# Editing a helical minibinder against an inorganic pyrophosphatase

The target is an inorganic pyrophosphatase, an enzyme that splits pyrophosphate into phosphate, from a bacterium of the Terrabacteria group. Its binding site consists of two strands and the loops beside them.

Target sequence: MQFDVTIEIPRGSGNKYEVDHTTGRIRLDRAVFTSMVFPQDYGSIDNTLDDDGDPLVLLPCPTFPGVVIDVRPVGMLRMVDENGGDDKILTVPANDDRFAAVQDIGDVPKHTLAEIEHFFAHYKELEHGKHVTTNGWADRTAAEAAIRSAQEAHTPHP

The starting binder has 63 residues and faces the site with its first and third helices.

Starting sequence: SSRRKRARKQLYQAYFAMLDGGLAEMPAAERRRRLAAFVERFRGPIADPKVRRNMEFLFAKLQ

A model of the two together, with the target as the first chain:
């Protein structure tokens, strides 16, 4: 399974950027309410999941908002926020030899997984009315099933 | 559907409102009563396997 991700927020950013799909420009949503920074590049999938399934991309270097990358999934962080399911799909570049050994969640360094989970568990903690509860990592099979389910449910408006 | 999406959102917002109101700090019998009422109120959305899995996870955090 391979698909394109549009990066919205590069690793190391204290700002939450969004792509404005009407104009293609980059909009600042808000700064993170802590001193934490995004641990990996973060973005969106076209024909997207309604409630969750936003991708994280493991990369050698951070990118910048608006970059499109062809990726493949390797796992999923299960989490719920105040509005519902908010699972994150962990991905790698689809055809990069540096990631050839990374095929499933067990191939990702445990500390990398712990840093990502810790970030999402806490980054909204100082915001009023915001809640995140994480439930650990699921494997590639679960991630692929979640992506298929979201793609089947998604209906683009004309 | 938008009705099902709204019902799911209302479920999660109602759950976290109970937590903000002290659900985790209540005596176990009172917490059990409130959770039972919550599950009955939201039987529709909870039939969705993904919602059920998320709720089972959230309930486990209270215990």
């Amino acid at each position: 399974m391979q698909f394109d991700v549009t990066i919205e927020i590069p690793r190391g950013s204290g700002n939450k950027y969004e792509v404005d799909h009407t104009t293609g420009r980059i909009r600042l949503d808000r700064a993170v309410f802590t001193s934490m920074v995004f641990p990996q590049d973060y973005g969106s999938i076209d024909n997207t999941l309604d409630d969750d399934g936003d991708p994280l991309v493991l990369l050698p270097c951070p990118t910048f908002p608006g970059v499109v990358i062809d990726v493949r999934p390797v796992g999923m962080l299960r989490m719920v926020d105040e509005n519902g399911g908010d699972d994150k799909i962990l991905t790698v570049p689809a055809n990069d030899d540096r990631f050839a050994a990374v095929q499933d969640i067990g191939d990702v360094p445990k500390h990398t997984l712990a840093e990502i989970e810790h970030f999402f568990a806490h980054y909204k903690e100082l915001e009023h009315g915001k809640h995140v509860t994480t439930n650990g990592w699921a494997d590639r099979t679960a991630a692929e099933a979640a992506i298929r389910s979201a793609q089947e449910a998604h209906t683009p408006h004309p | 559907s938008s009705r099902r999406k709204r019902a799911r959102k209302q479920l999660y917002q109602a759950y976290f409102a109970m937590l903000d109101g002290g659900l985790a700090e209540m005596p176990a019998a009172e917490r059990r009563r409130r959770l039972a009422a919550f599950v009955e109120r939201f039987r529709g959305p909870i039939a969705d396997p993904k919602v059920r899995r998320n709720m089972e996870f959230l309930f486990a955090k209270l215990q």

All structures and outcomes here come from computation, not measurement, and real binding may differ. Each mutant is made by editing the incumbent, the best binder so far, and is judged against it.

## Q13L

If Q13L goes ahead, the incumbent is predicted to remain the better binder. Q13, in helix 1, hydrogen-bonds to the target's loop residue N83. Leucine has no polar group to do this and only grazes the target's E82. The binder also loses its K9 packing on N83 and its K5 salt bridge to the target's D50.

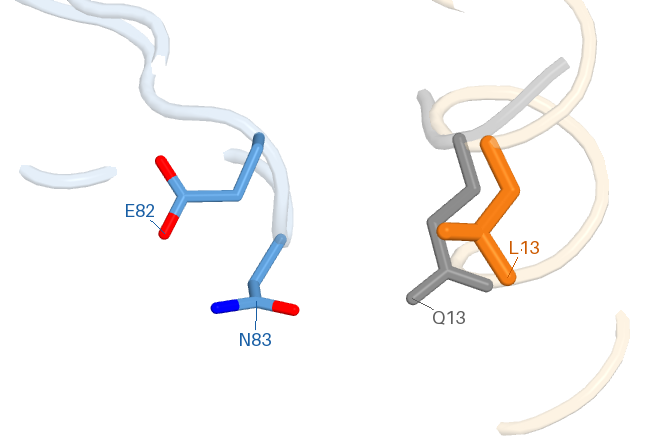
Q13L beside the target's E82 and N83, with the old side chain gray, the new one orange and target residues blue. In every panel, a dashed line is a polar contact in that particular model; the text follows the consensus of the predictions, so the two can differ.

## K9Y

K9Y probably impairs binding, according to the model. Tyrosine packs on the target's N83 as this helix 1 lysine does, and contacts even appear elsewhere, including a salt bridge from binder R53 to target D87. The contacts do not explain the decline, though losing a positive charge near an acidic surface might.

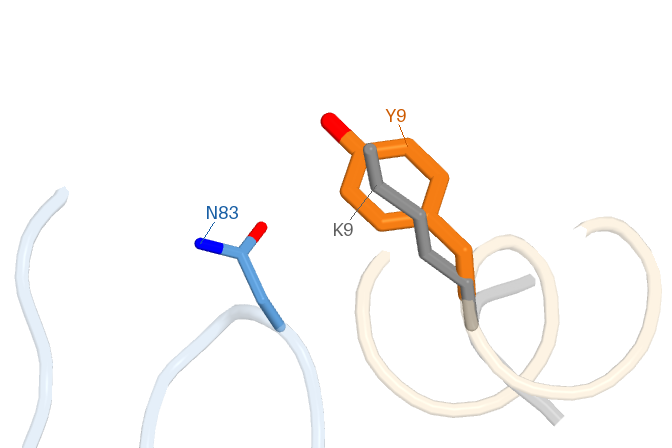
K9Y with the target's N83.

## F57Y

In silico, the F57Y mutant's affinity declines relative to the incumbent. F57, in helix 3, lies against the target's strand residues T133, T134 and N135, whereas tyrosine keeps only N135. The added hydroxyl may prevent the ring from settling along the strand.

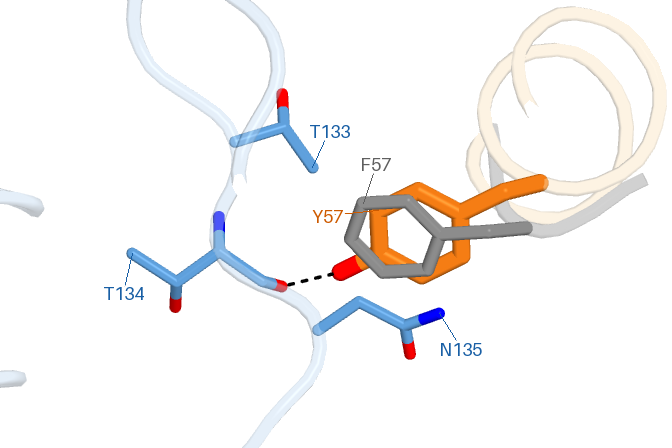
F57Y with the target's T133, T134 and N135.

## R53M

Following R53M, the complex is predicted to be about equally stable. R53, in helix 3, sits near another positive charge, the target's R78. Methionine removes that pairing but scarcely reaches R78, and binder R8 loses its salt bridge to target D51. The starting design stays in place.

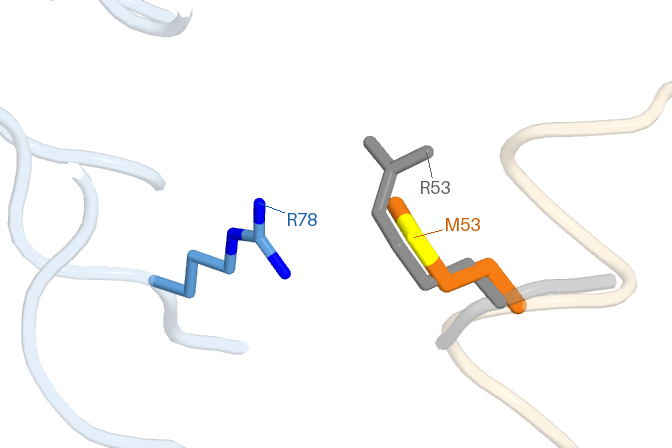
R53M with the target's R78.

## K9A and D48P

As long as K9A and D48P are included, the binder is expected to underperform the incumbent. Alanine is too short to retain much of lysine's packing on the target's N83. Binder position 48, in a loop, has no lasting target contact with either residue. The lost packing is a plausible cause, but proline could also alter the binder's backbone.

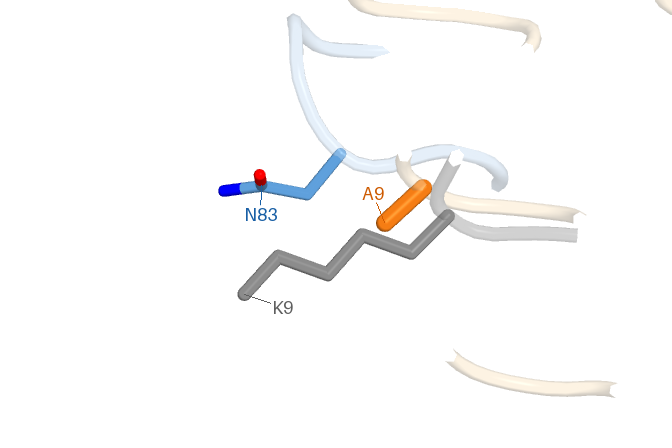
K9A with the target's N83.

## R8L

The predicted binding verdict for R8L is much worse. R8, in helix 1, forms a salt bridge with the target's D51, and with leucine the binder cannot be placed reliably. Since R53M loses the same bridge at no evident cost, that contact alone is unlikely to explain the drop.

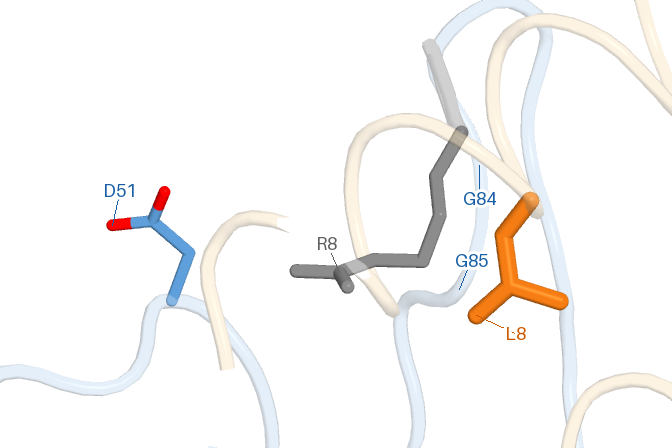
R8L with the target's D51, G84 and G85.

## R8H and L58Q

If R8H and L58Q go ahead, the incumbent is expected to bind better than the mutant. Histidine gives up the bridge to the target's D51. In helix 3, glutamine keeps leucine's packing on the target's T133 and adds a hydrogen bond, but binder F57 and K61 lose their packing on that threonine. Either edit could be responsible.

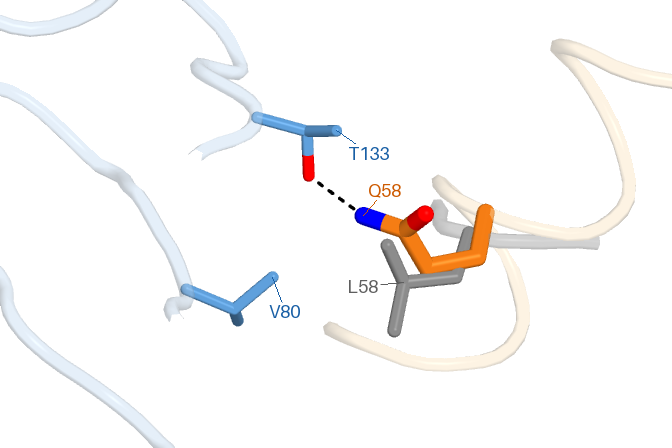
L58Q with the target's V80 and T133.

## F16Y

F16Y probably improves binding in the modelled complex. The ring, in helix 1, still packs on the target's D81, E82 and H131, while the new hydroxyl allows a hydrogen bond to T133. This suggests that phenylalanine leaves a nearby polar partner unused.

Elsewhere, binder Q13 and K61 gain hydrogen bonds to the target's backbone at E82 and T134 respectively, and binder F57 reaches the target's M79. The R8 salt bridge disappears. This mutant becomes the incumbent.

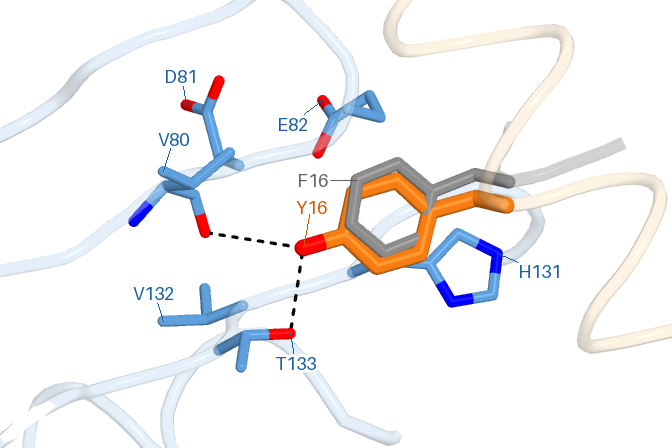
F16Y with the target's V80, D81, E82, H131, V132 and T133.

## K9G

In silico, K9G lowers affinity relative to the new incumbent. Without a side chain, position 9 merely brushes the target's E82 and N83 instead of packing on N83. Glycine also tends to destabilize helices, which may add to the cost.

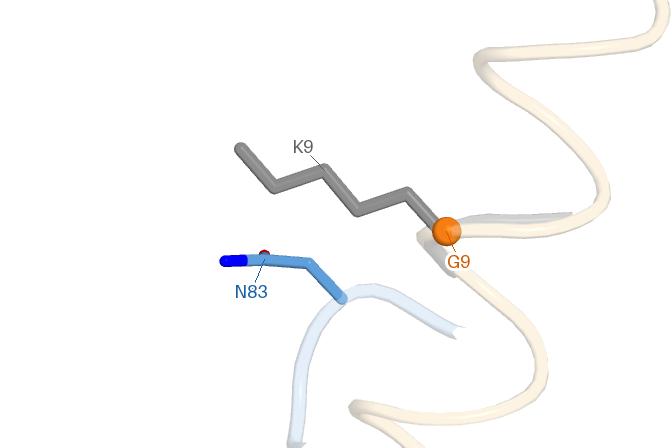
K9G with the target's N83.

## Y12I

Following Y12I, the complex is predicted to be far less stable. Y12, in helix 1, covers the target's V80, N83 and G84, where strand meets loop. The mutant has no dependable binding position, perhaps because a short, branched side chain cannot replace that broad ring.

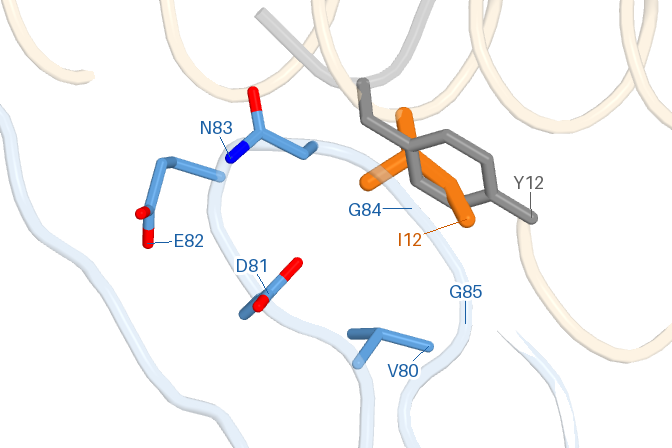
Y12I with the target's V80, D81, E82, N83, G84 and G85.

## Y16F and L58M

As long as Y16F and L58M are included, the binder should trail the incumbent in predicted affinity. Phenylalanine keeps the ring's packing but loses the hydrogen bond to the target's T133, and methionine shifts position 58's packing from T133 to the target's V80. The result agrees with the earlier gain from F16Y, although L58M's share is unknown.

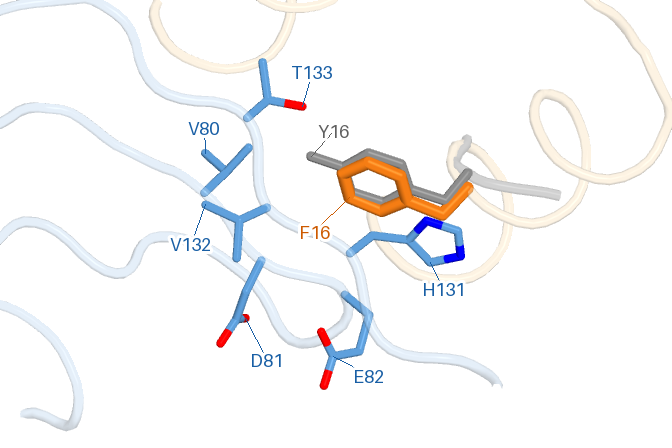
Y16F with the target's V80, D81, E82, H131, V132 and T133.

## K9H and N54T

For K9H with N54T, the computed verdict is much weaker binding. In the incumbent, K9 packs on the target's N83, and N54, in helix 3, on the target's V80. Both helices are thus altered where they touch the site. The mutant's placement is too uncertain to show which edit matters more.

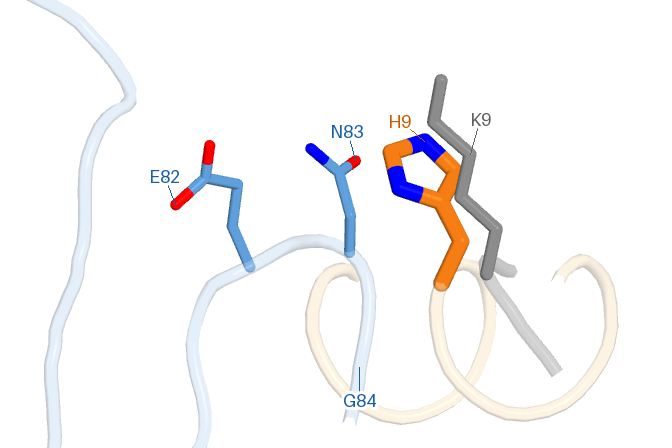
K9H, laid onto the earlier design's pose, with the target's E82, N83 and G84.

## K9Y and Q13I

If K9Y and Q13I go ahead, the incumbent is predicted to be by far the better binder. No trustworthy complex emerges. The edits replace neighbors on helix 1 that both engage the target's N83, and isoleucine cannot supply glutamine's side-chain hydrogen bond. Earlier single edits at each position also fare worse, so the costs may combine.

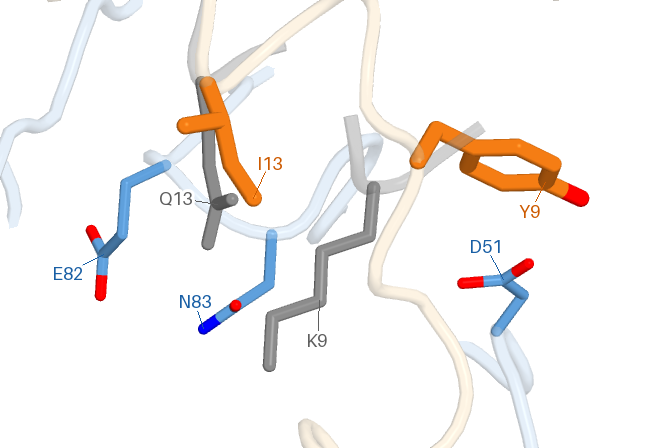
K9Y and Q13I with the target's D51, E82 and N83.

## G21E

G21E probably makes no difference to binding, as modelled. Neither glycine nor glutamate at this helix 1 position keeps in contact with the target, so the new charge has no evident partner. The edit is not carried forward.

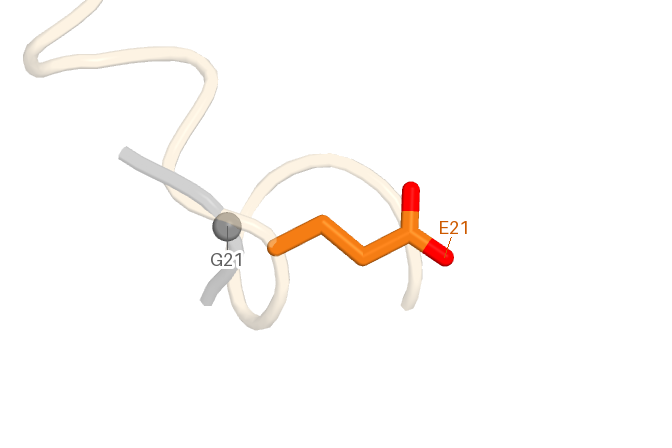
G21E, with no target residue close enough to draw.

## S2E and F57W

In silico, affinity improves with S2E and F57W. Position 2, at the start of helix 1, stays clear of the target before and after. In the current incumbent, F57 packs on the target's M79, V80, T133 and N135, and tryptophan extends this to T134. Its larger ring plausibly covers the strands better, though neither edit is tested alone. Both pass into the new incumbent.

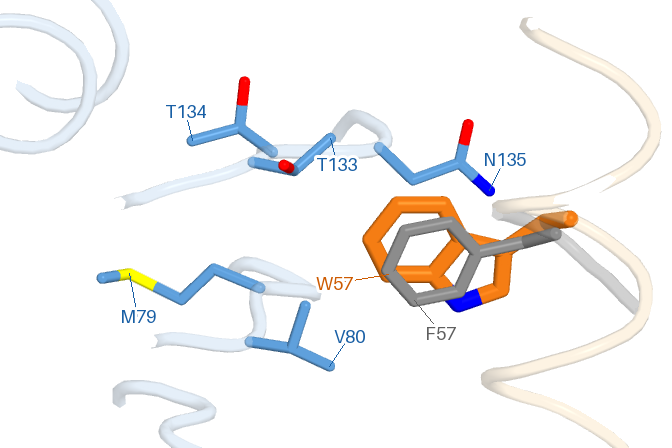
F57W with the target's M79, V80, T133, T134 and N135.

## F38L and R53E

Following F38L and R53E, the complex is predicted to be more stable. Neither position 38, in helix 2, nor position 53 holds a target contact before or after. The visible change is that binder K50 switches its salt bridge from the target's D52 to D87. Altered charge or internal packing might reposition helix 3, but the contacts do not settle the cause. Both edits are kept.

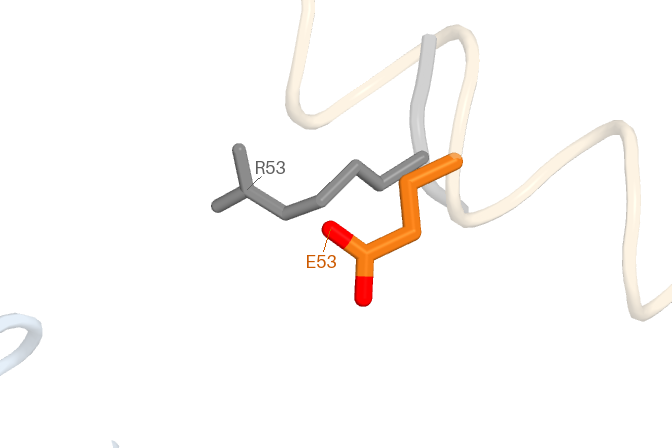
R53E, with no target residue near enough to draw.

## Y12F and N54M

As long as Y12F and N54M are included, the binder is expected to fall far behind the incumbent. Phenylalanine retains the target's V80 and G84 but loses N83, while methionine keeps position 54 on V80 and also reaches the target's G85. The binder further loses its K50 salt bridge to target D87 and its K61 hydrogen bond to target N135. Either the missing hydroxyl or the longer methionine could disturb the fit.

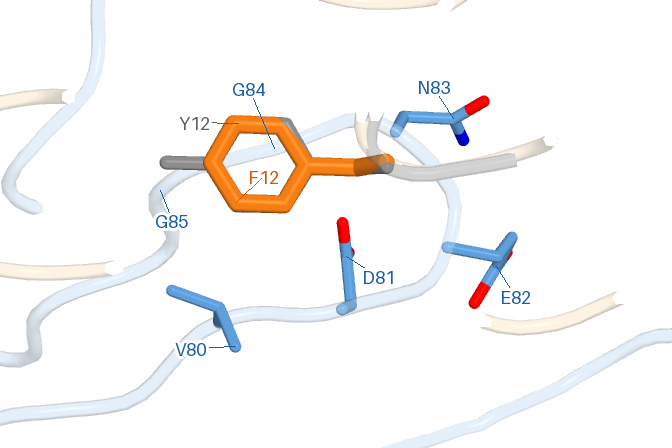
Y12F with the target's V80, D81, E82, N83, G84 and G85.

## Y16W

The predicted verdict for Y16W is weaker binding. Tryptophan still packs on the target's D81, E82 and H131, but it hydrogen-bonds to the backbone of D81 instead of to T133. Binder Q13 loses its hydrogen bonds to the target's E82 and N83, suggesting that the bulkier ring shifts helix 1 against the loop.

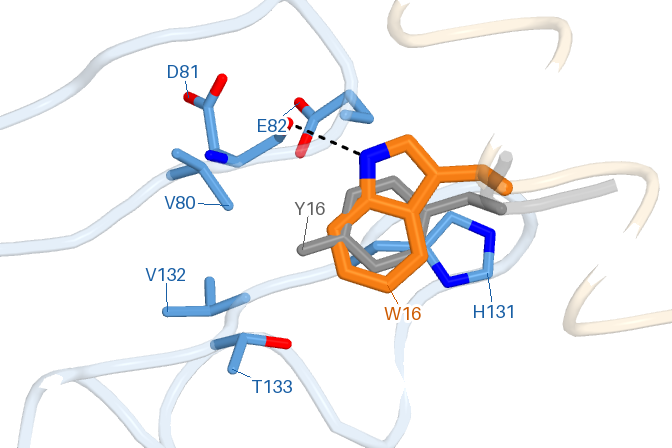
Y16W with the target's V80, D81, E82, H131, V132 and T133.

## K9N and D20S

If K9N and D20S go ahead, the incumbent is expected to keep its lead. Asparagine still packs on the target's N83 but lacks lysine's charge. Farther along helix 1, D20 hydrogen-bonds to the target's H131, which the shorter serine hardly reaches. Either loss could account for the decline.

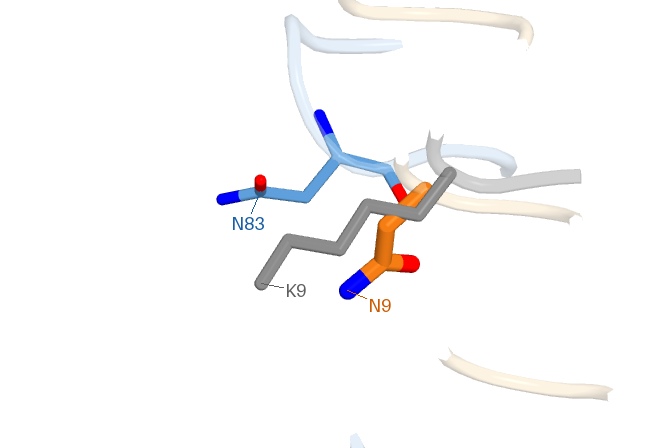
K9N with the target's N83.

## The resulting design

The best design overall carries S2E, F16Y, F38L, R53E and F57W. It is predicted to bind far better than the start, and its interface is modelled with confidence.

Final sequence: SERRKRARKQLYQAYYAMLDGGLAEMPAAERRRRLAALVERFRGPIADPKVRENMEWLFAKLQ

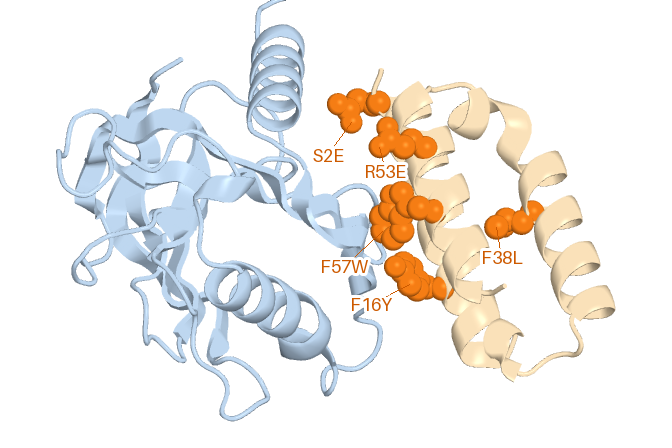
The final complex, with the target pale blue, the binder pale orange and side chains that differ from the start as orange spheres.

## What this target wants from a binder

On helix 1, the predictions favor tyrosines at positions 12 and 16. Y12 covers the target's V80, N83 and G84, while Y16 combines ring packing with a hydrogen bond to the target's T133, outdoing both phenylalanine and tryptophan. Around them, the favored residues are lysine at 9 and glutamine at 13 for the target's N83, and aspartate at 20 for its H131.

On helix 3, the predictions favor a broad aromatic at 57 lying across the target's strands, with tryptophan in the best design. Binder N54 and L58 pack on the target's V80, K61 hydrogen-bonds to the target's T134 and N135, and K50 pairs with its D87. Position 53 does not appear to need a positive charge.

The modelled results argue against replacing K9, putting an aliphatic residue at 8, 12 or 13, or adding a hydroxyl to the ring at 57. They also favor leaving N54, L58 and D20 alone, though that evidence comes only from paired edits.